# Designing a minibinder against a Pseudomonadota restriction endonuclease

The target was a restriction endonuclease from Pseudomonadota.

Target sequence: MPKKNTNARYRTEAFERQNGRCIYCDAQMWLGGALAQRAFGEAHGIRPRAARAFKATAEHLVPRQNGGRTDRDNIAAACRLCNMRRHRRKWQLTPEQFRAHVQRRLAAGRWR

Starting binder sequence: HLSRRSRRRLAALLGEILRPFLLAPEDDEEADAGGAYAAVVTRRAMAGQPRLLREFDRVLRQAQRAKRRGDKRAARRYARRLKRLIIEAYQ

Computed backbone of the complex, before any changes:
């Protein structure tokens, strides 16, 4: 059984390995509580509510429904927006395919 | 010469980097997460100062190891050193 909040621990480790950038869109992310959220908003000139999309999440590279486990090799950090959009898809893309999709959309100015 | 906004950002970073070692209860994942964010911001600020960046990374790992083994005095000593390194980076 996983110990206390294993998802959050592995997400935080991944966040550091990734230098705080989303594996899909490369945007700066944040972690922590309300103070970190406000600090992120001020640093980027956005309201704290708008900063919510940039909070790092525990991204299962192989989703649990496809046999993915909660371990360091399967947990990356992705911003809330990319995580939500990848996992809402009817046909879930691989991490590499989804990154390519996100980068195409960003280049067209149509992701955020 | 730091603006008011820059001084507030520095104070917030110091609070977040130190909180896992000095202020937060043992095993506080939100504090650890906030510290991770502050560390990333700090590394970006040190990008032009590679010797300072290497020392920051070394001391941060020492603080984390001391905390994991329950050595509160060592963790606090390393945390105070982290504070000094961050302040130096903004001067």
């Amino acid at each position: 059984m996983p110990k206390k909040n294993t998802n959050a621990r592995y997400r935080t480790e991944a966040f550091e390995r990734q230098n705080g950038r989303c594996i899909y869109c490369d945007a700066q992310m944040w972690l922590g509580g309300a103070l970190a959220q406000r600090a992120f908003g001020e640093a980027h000139g956005i309201r704290p509510r708008a900063a919510r999309a940039f909070k790092a999440t525990a991204e299962h590279l192989v989703p649990r429904q496809n046999g993915g486990r909660t371990d360091r090799d399967n947990i990356a950090a992705a911003c809330r927006l990319c995580n939500m959009r990848r996992h809402r898809r009817k046909w879930q893309l691989t991490p590499e395919q989804f990154r390519a999709h996100v980068q195409r959309r960003l280049a067209a100015g149509r992701w955020r | 010469h730091l603006s008011r906004r820059s001084r507030r950002r520095l104070a917030a970073l110091l609070g977040e980097i130190l909180r896992p070692f000095l202020l937060a209860p043992e095993d506080d994942e939100e504090a650890d997460a906030g510290g991770a964010y502050a560390a990333v911001v700090t590394r970006r600020a040190m990008a032009g100062q590679p010797r300072l960046l290497r020392e920051f990374d070394r001391v941060l790992r020492q603080a984390q190891r001391a905390k994991r083994r329950g050595d509160k005095r060592a963790a606090r000593r390393y945390a105070r050193r982290l504070k000094r390194l961050i302040i130096e980076a903004y001067q």

Nothing was measured in a laboratory: every structure and effect described here came from a computer prediction.

## The aromatic anchor and its neighbors on helix 2

The first mutant changed Y to S at position 37, in the binder's helix 2, where the tyrosine lay among target F15, W30, L31, A36 and F40. It was predicted to bind far more weakly than the starting design. Serine retained F15 and L31 and hydrogen-bonded to the L31 backbone, but was probably too small to fill this hydrophobic pocket.

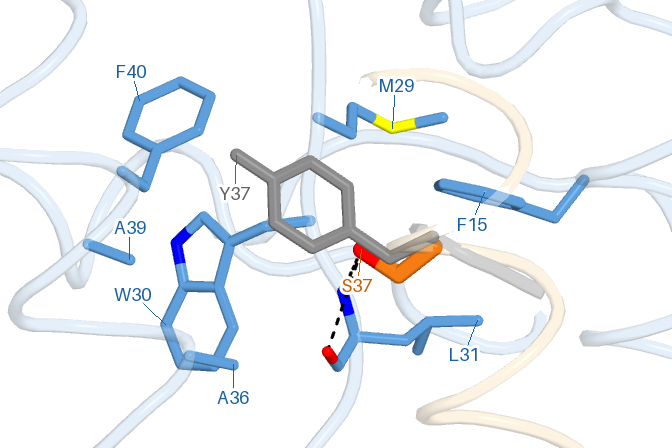
Y to S at position 37 near target F15, W30, L31 and F40, with the old side chain gray, the new one orange and target residues blue. The close-ups each come from a single predicted structure, whose polar contacts are dashed; a bond that most other predictions lack is treated as absent in the text.

Changing Y to F at position 37 kept a ring for the same pocket and removed only the hydroxyl. This mutant was expected to be a much weaker binder. It had no reliable placement on the target, hinting that the hydroxyl mattered, although the starting contacts did not show why.

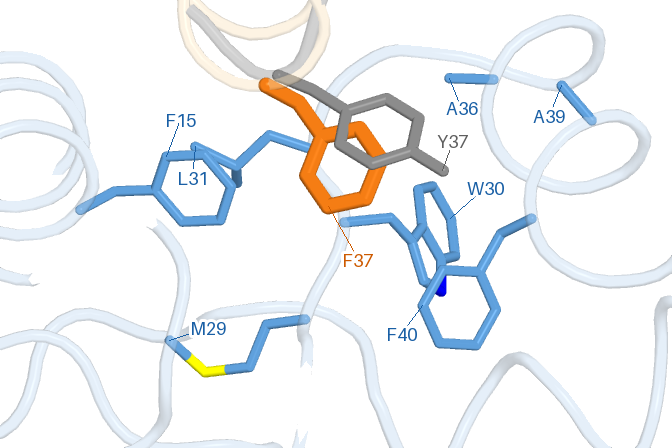
Y to F at position 37, overlaid on the earlier pose near target F15, W30 and F40.

Two helix 2 mutations came next: E to L at position 29 and A to G at position 33. The glutamate had hydrogen-bonded to target N5, and the alanine had rested against target L31. Together they were predicted to enhance affinity greatly, and this mutant became the running best. L29 found no consistent partner, while G33 grazed target R11, T12, L31 and G32. The binder shifted, trading its R8 salt bridge to target E42 for contacts from S6 and R9, and its L2 reached target A43. Losing a methyl group may have let the helix settle differently, but neither mutation was tested alone.

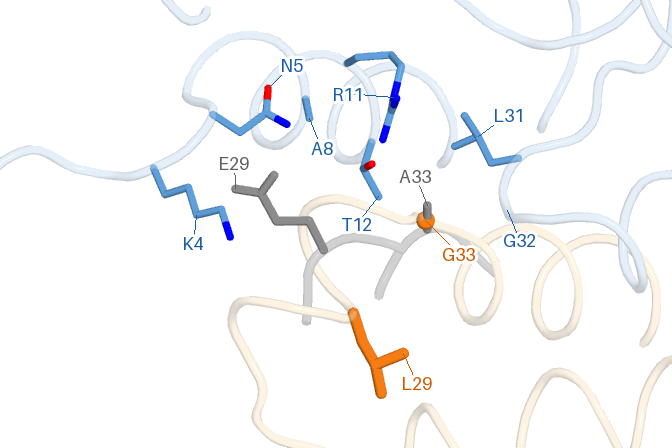
E to L at position 29 and A to G at position 33, near target N5, A8, T12 and L31.

## The two helices against the hydrophobic patch

The next mutant combined I to V at position 17 with Y to F at position 37. I17, in helix 1, had touched target L35 and A36. Y37 by now also reached target M29 and hydrogen-bonded to the target's F40 backbone. The pair was predicted to be strongly deleterious. No dependable pose emerged, and since phenylalanine alone had done this before, valine's role was unclear.

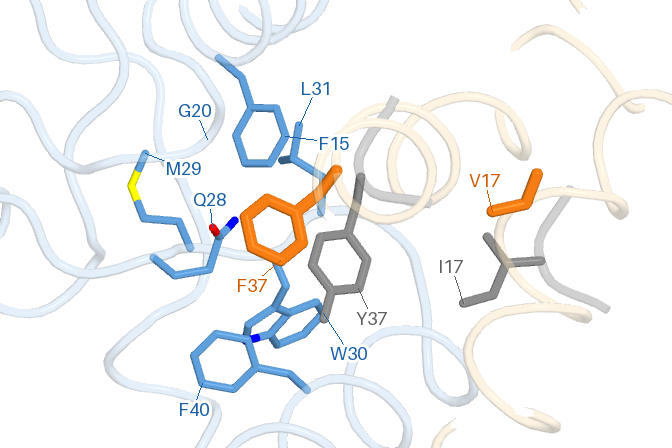
I to V at position 17 and Y to F at position 37, overlaid on the earlier pose near target F15, M29 and F40.

Larger side chains entered helix 2 with Y to W at position 37, in the pocket, and V to I at position 40, which had leaned on target F15 and N19. Predicted affinity fell sharply. The model could not place the binder with confidence; crowding was plausible, but could not be assigned to either mutation.

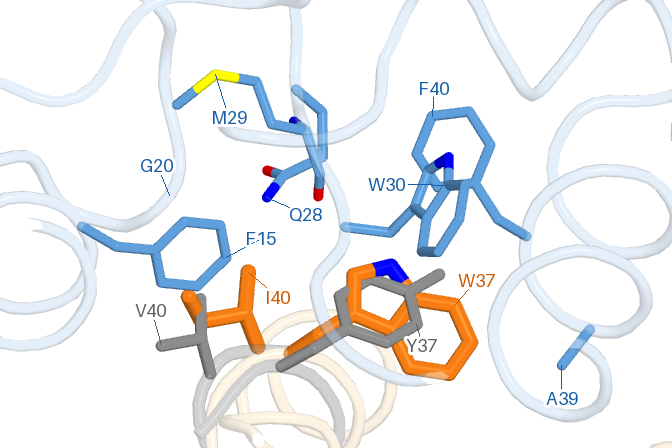
Y to W at position 37 and V to I at position 40, near target F15, W30 and F40.

In helix 1, S to H at position 6 accompanied L to N at position 10. The serine had hydrogen-bonded to target E42, and the leucine had covered target A39 and A43. The result was expected to be a far weaker binder. Neither replacement held a contact, and binder R9 also left E42. Polar asparagine probably suited the two alanines poorly, though histidine may have contributed.

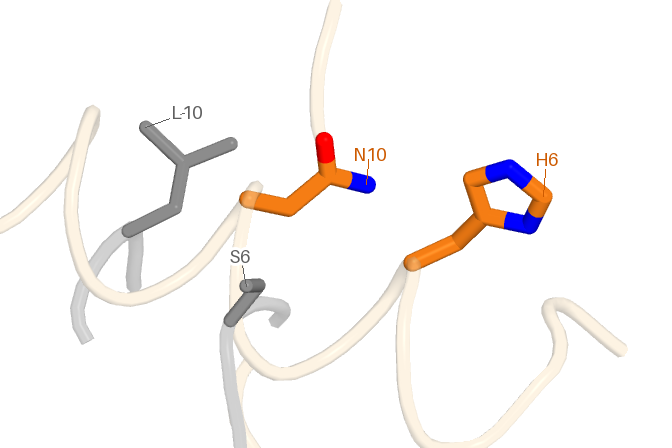
S to H at position 6 and L to N at position 10, with the old binder overlaid on the new pose and no target residue close enough to draw.

Y to F at position 37 was then tried alone on the running best, whose tyrosine both filled the pocket and bonded to the target's F40 backbone. The mutant was predicted to bind much more weakly. Its pose was again uncertain, suggesting that the hydroxyl helped fix the ring in place.

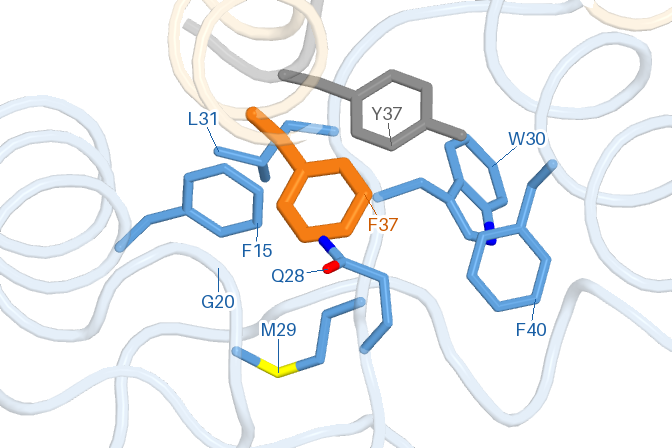
Y to F at position 37, overlaid on the earlier pose near target M29, W30 and F40.

The mutation of E to S at position 16 replaced a helix 1 residue that only brushed target L35. It was expected to reduce affinity severely. No trustworthy pose was found, which so slight a contact could not explain. Glutamate may have supported the binder's own helix.

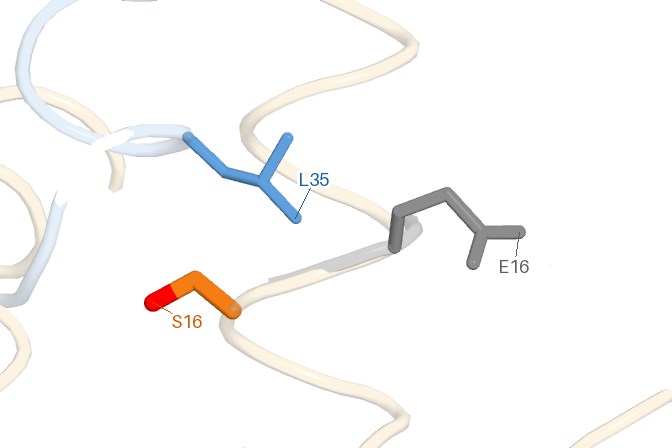
E to S at position 16, overlaid on the earlier pose beside target L35.

Another mutant paired E to M at position 16, at the fringe of target L35, with Y to E at position 37, inside the pocket. This too was predicted to be highly deleterious. The binder lacked a convincing placement. Burying a charge among hydrophobic residues was a likely cost, but the mutations were not separated.

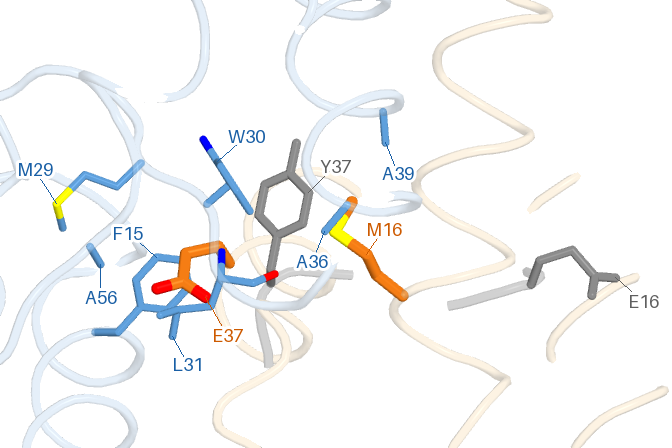
E to M at position 16 and Y to E at position 37, overlaid on the earlier pose near target F15, W30 and L31.

Two rings were introduced by G to W at position 33 and V to Y at position 40. The glycine had skimmed target R11, T12, L31 and G32, and the valine had met target F15 and N19. Binding was predicted to weaken greatly. W33 reached target A8, and Y40 added target G20 and a hydrogen bond to the N19 backbone. However, binder Y37 lost target F15 and M29, so the added bulk may have pried the anchor loose.

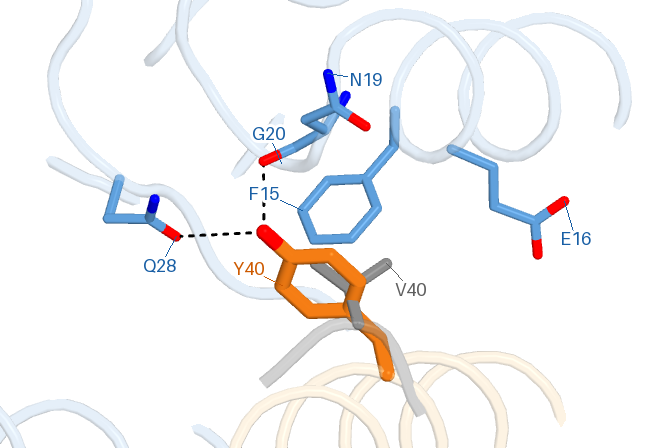
V to Y at position 40, near target F15, N19 and G20.

I to M at position 17 came with E to H at position 30. The isoleucine had contacted target L35 and A36, whereas the glutamate had no regular partner. The combination was predicted to be neutral and was not kept. Methionine preserved both contacts, while H30 touched target R9 and made backbone hydrogen bonds to target R11 and T12. Additional contacts evidently did not guarantee a gain.

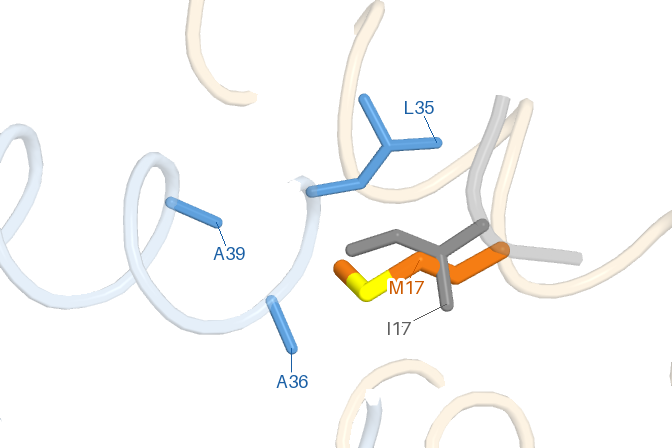
I to M at position 17, near target L35, A36 and A39.

A single mutation, I to T at position 17, put a hydroxyl where isoleucine had met target L35 and A36. This mutant was expected to be a stronger binder and became the running best. Threonine stayed against A36 and hydrogen-bonded to its backbone. Binder L14 gained target A39, and binder A36 gained target F15. A shorter side chain with a polar tip probably let the helices seat more closely.

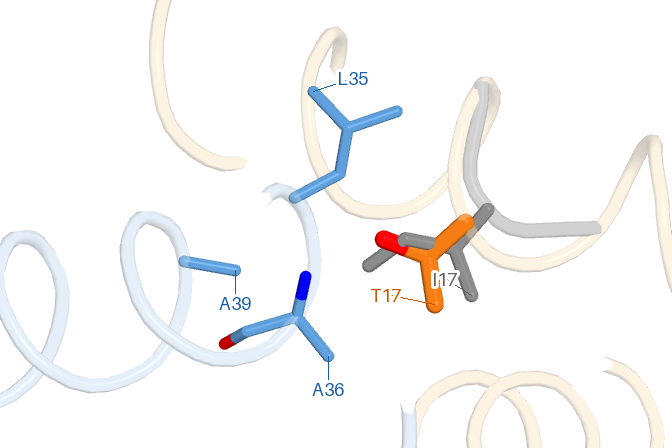
I to T at position 17, near target L35, A36 and A39.

## The rim and the contacts around target E42

L to E at position 29 restored the original residue where leucine now touched target N5 and A8. Predicted affinity was essentially unchanged, and leucine stayed. Glutamate reached the same two residues, suggesting a tolerant site and indirectly pointing to G33 as the source of the earlier gain.

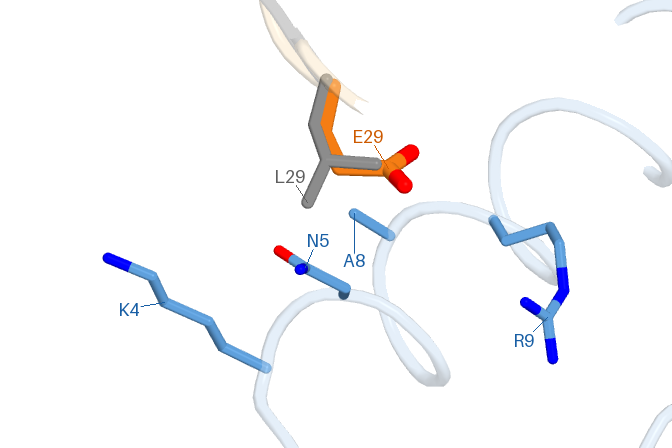
L to E at position 29, near target N5 and A8.

With L to W at position 10, a large ring replaced the leucine over target A39 and A43. The mutant was predicted to bind far more weakly. Tryptophan touched target E42 and A43, but binder S6 lost its hydrogen bond to E42, R9 its packing there, and L14 its contact with target A39. The ring probably wedged helix 1 out of position.

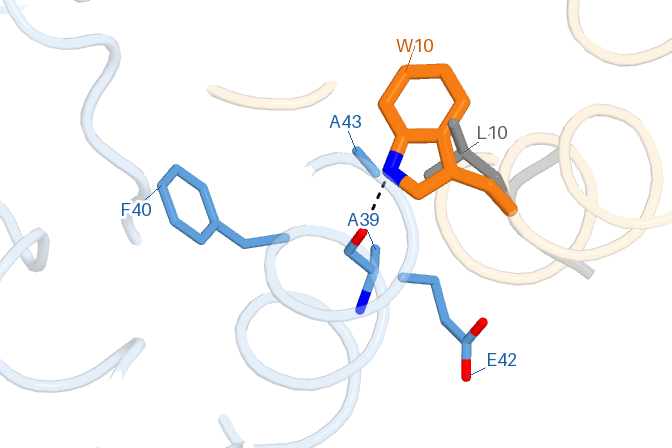
L to W at position 10, near target A39, E42 and A43.

Next, L to E at position 29, beside target N5 and A8, was combined with Y to F at position 37, in the pocket. The pair was expected to reduce affinity, though less drastically than earlier phenylalanine mutants. E29 formed a salt bridge with target R11. F37 kept all the pocket contacts except the hydrogen bond, and binder T17 lost its own backbone bond. Since E29 alone had been neutral, the missing hydroxyl was the likelier cause.

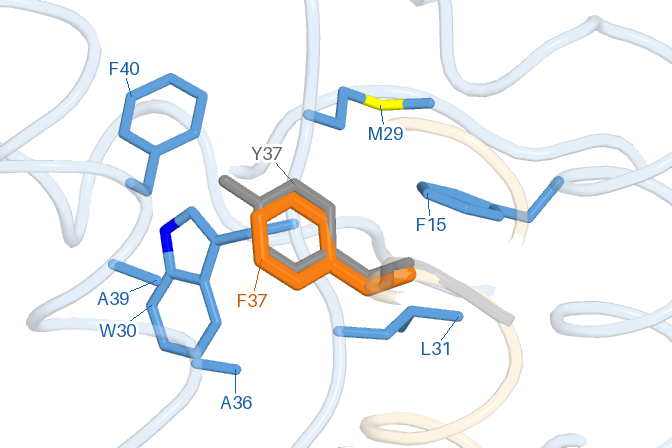
Y to F at position 37, near target F15, M29, W30 and F40.

R to K at position 9 altered the helix 1 residue that formed a salt bridge with target E42. The mutation was predicted to be neutral, and arginine was retained. Lysine made the same bridge, as its positive charge would suggest.

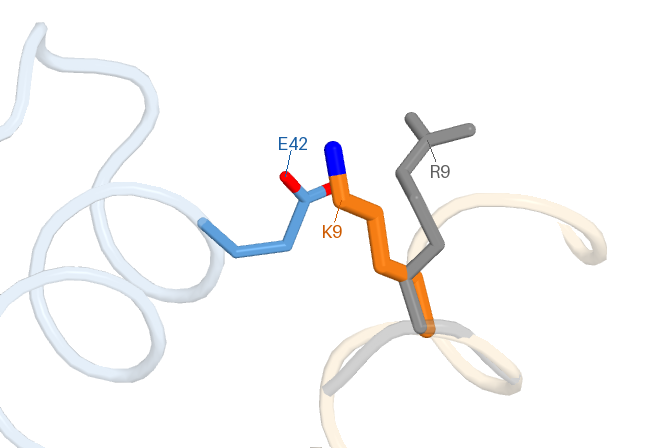
R to K at position 9, beside target E42.

In helix 2, D to F at position 32 replaced an aspartate that scarcely reached target T12. A much weaker binder was predicted. Phenylalanine found no lasting partner, and the binder moved, losing its L2 and L14 contacts and the T17 hydrogen bond. The local contacts did not explain this shift.

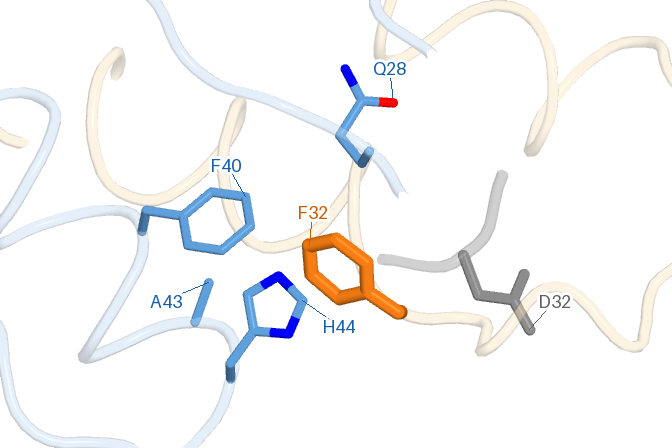
D to F at position 32, with the old binder overlaid on the new pose near target Q28, F40, A43 and H44.

R to D at position 9 was paired with L to M at position 13. The arginine had bridged to target E42, and the leucine had lain against target R38 and A39. Expected affinity stayed about the same, so the running best stood. D9 made no stable contact, while M13 extended to target L35 and E42 as well. The binder's L2 and L14 contacts and T17 hydrogen bond disappeared. Either methionine compensated or these interactions, including the salt bridge, mattered little.

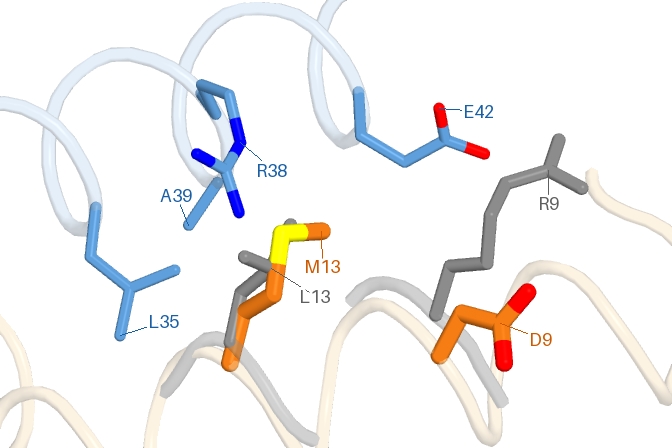
R to D at position 9 and L to M at position 13, near target L35, R38, A39 and E42.

## The complete interface

The best design carried three mutations: I to T at position 17, E to L at position 29 and A to G at position 33. It was predicted to bind far more tightly than the starting design, with a confidently modelled interface.

Final binder sequence: HLSRRSRRRLAALLGETLRPFLLAPEDDLEADGGGAYAAVVTRRAMAGQPRLLREFDRVLRQAQRAKRRGDKRAARRYARRLKRLIIEAYQ

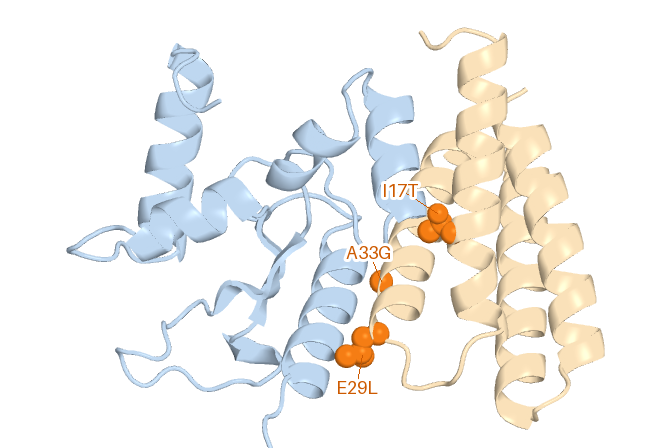
The final complex, with the target pale blue, the binder pale orange and side chains that differ from the start as orange spheres.

Above all, the predictions favored tyrosine at binder position 37, filling the pocket of target F15, M29, W30, L31, A36 and F40 and bonding to the F40 backbone. Every mutant that replaced it was predicted to bind more weakly. Nearby, they favored compact residues, G33 and V40, although these were varied only in pairs.

Along helix 1, they favored threonine at position 17 for the backbone of target A36, a medium-sized hydrophobic residue at position 10 over target A39 and A43, and probably serine at position 6 for target E42. Binder positions 9 and 29 appeared tolerant. The predictions argued against adding large rings at positions 10, 32, 33 and 40, and against replacing E16, even though it hardly touched the target.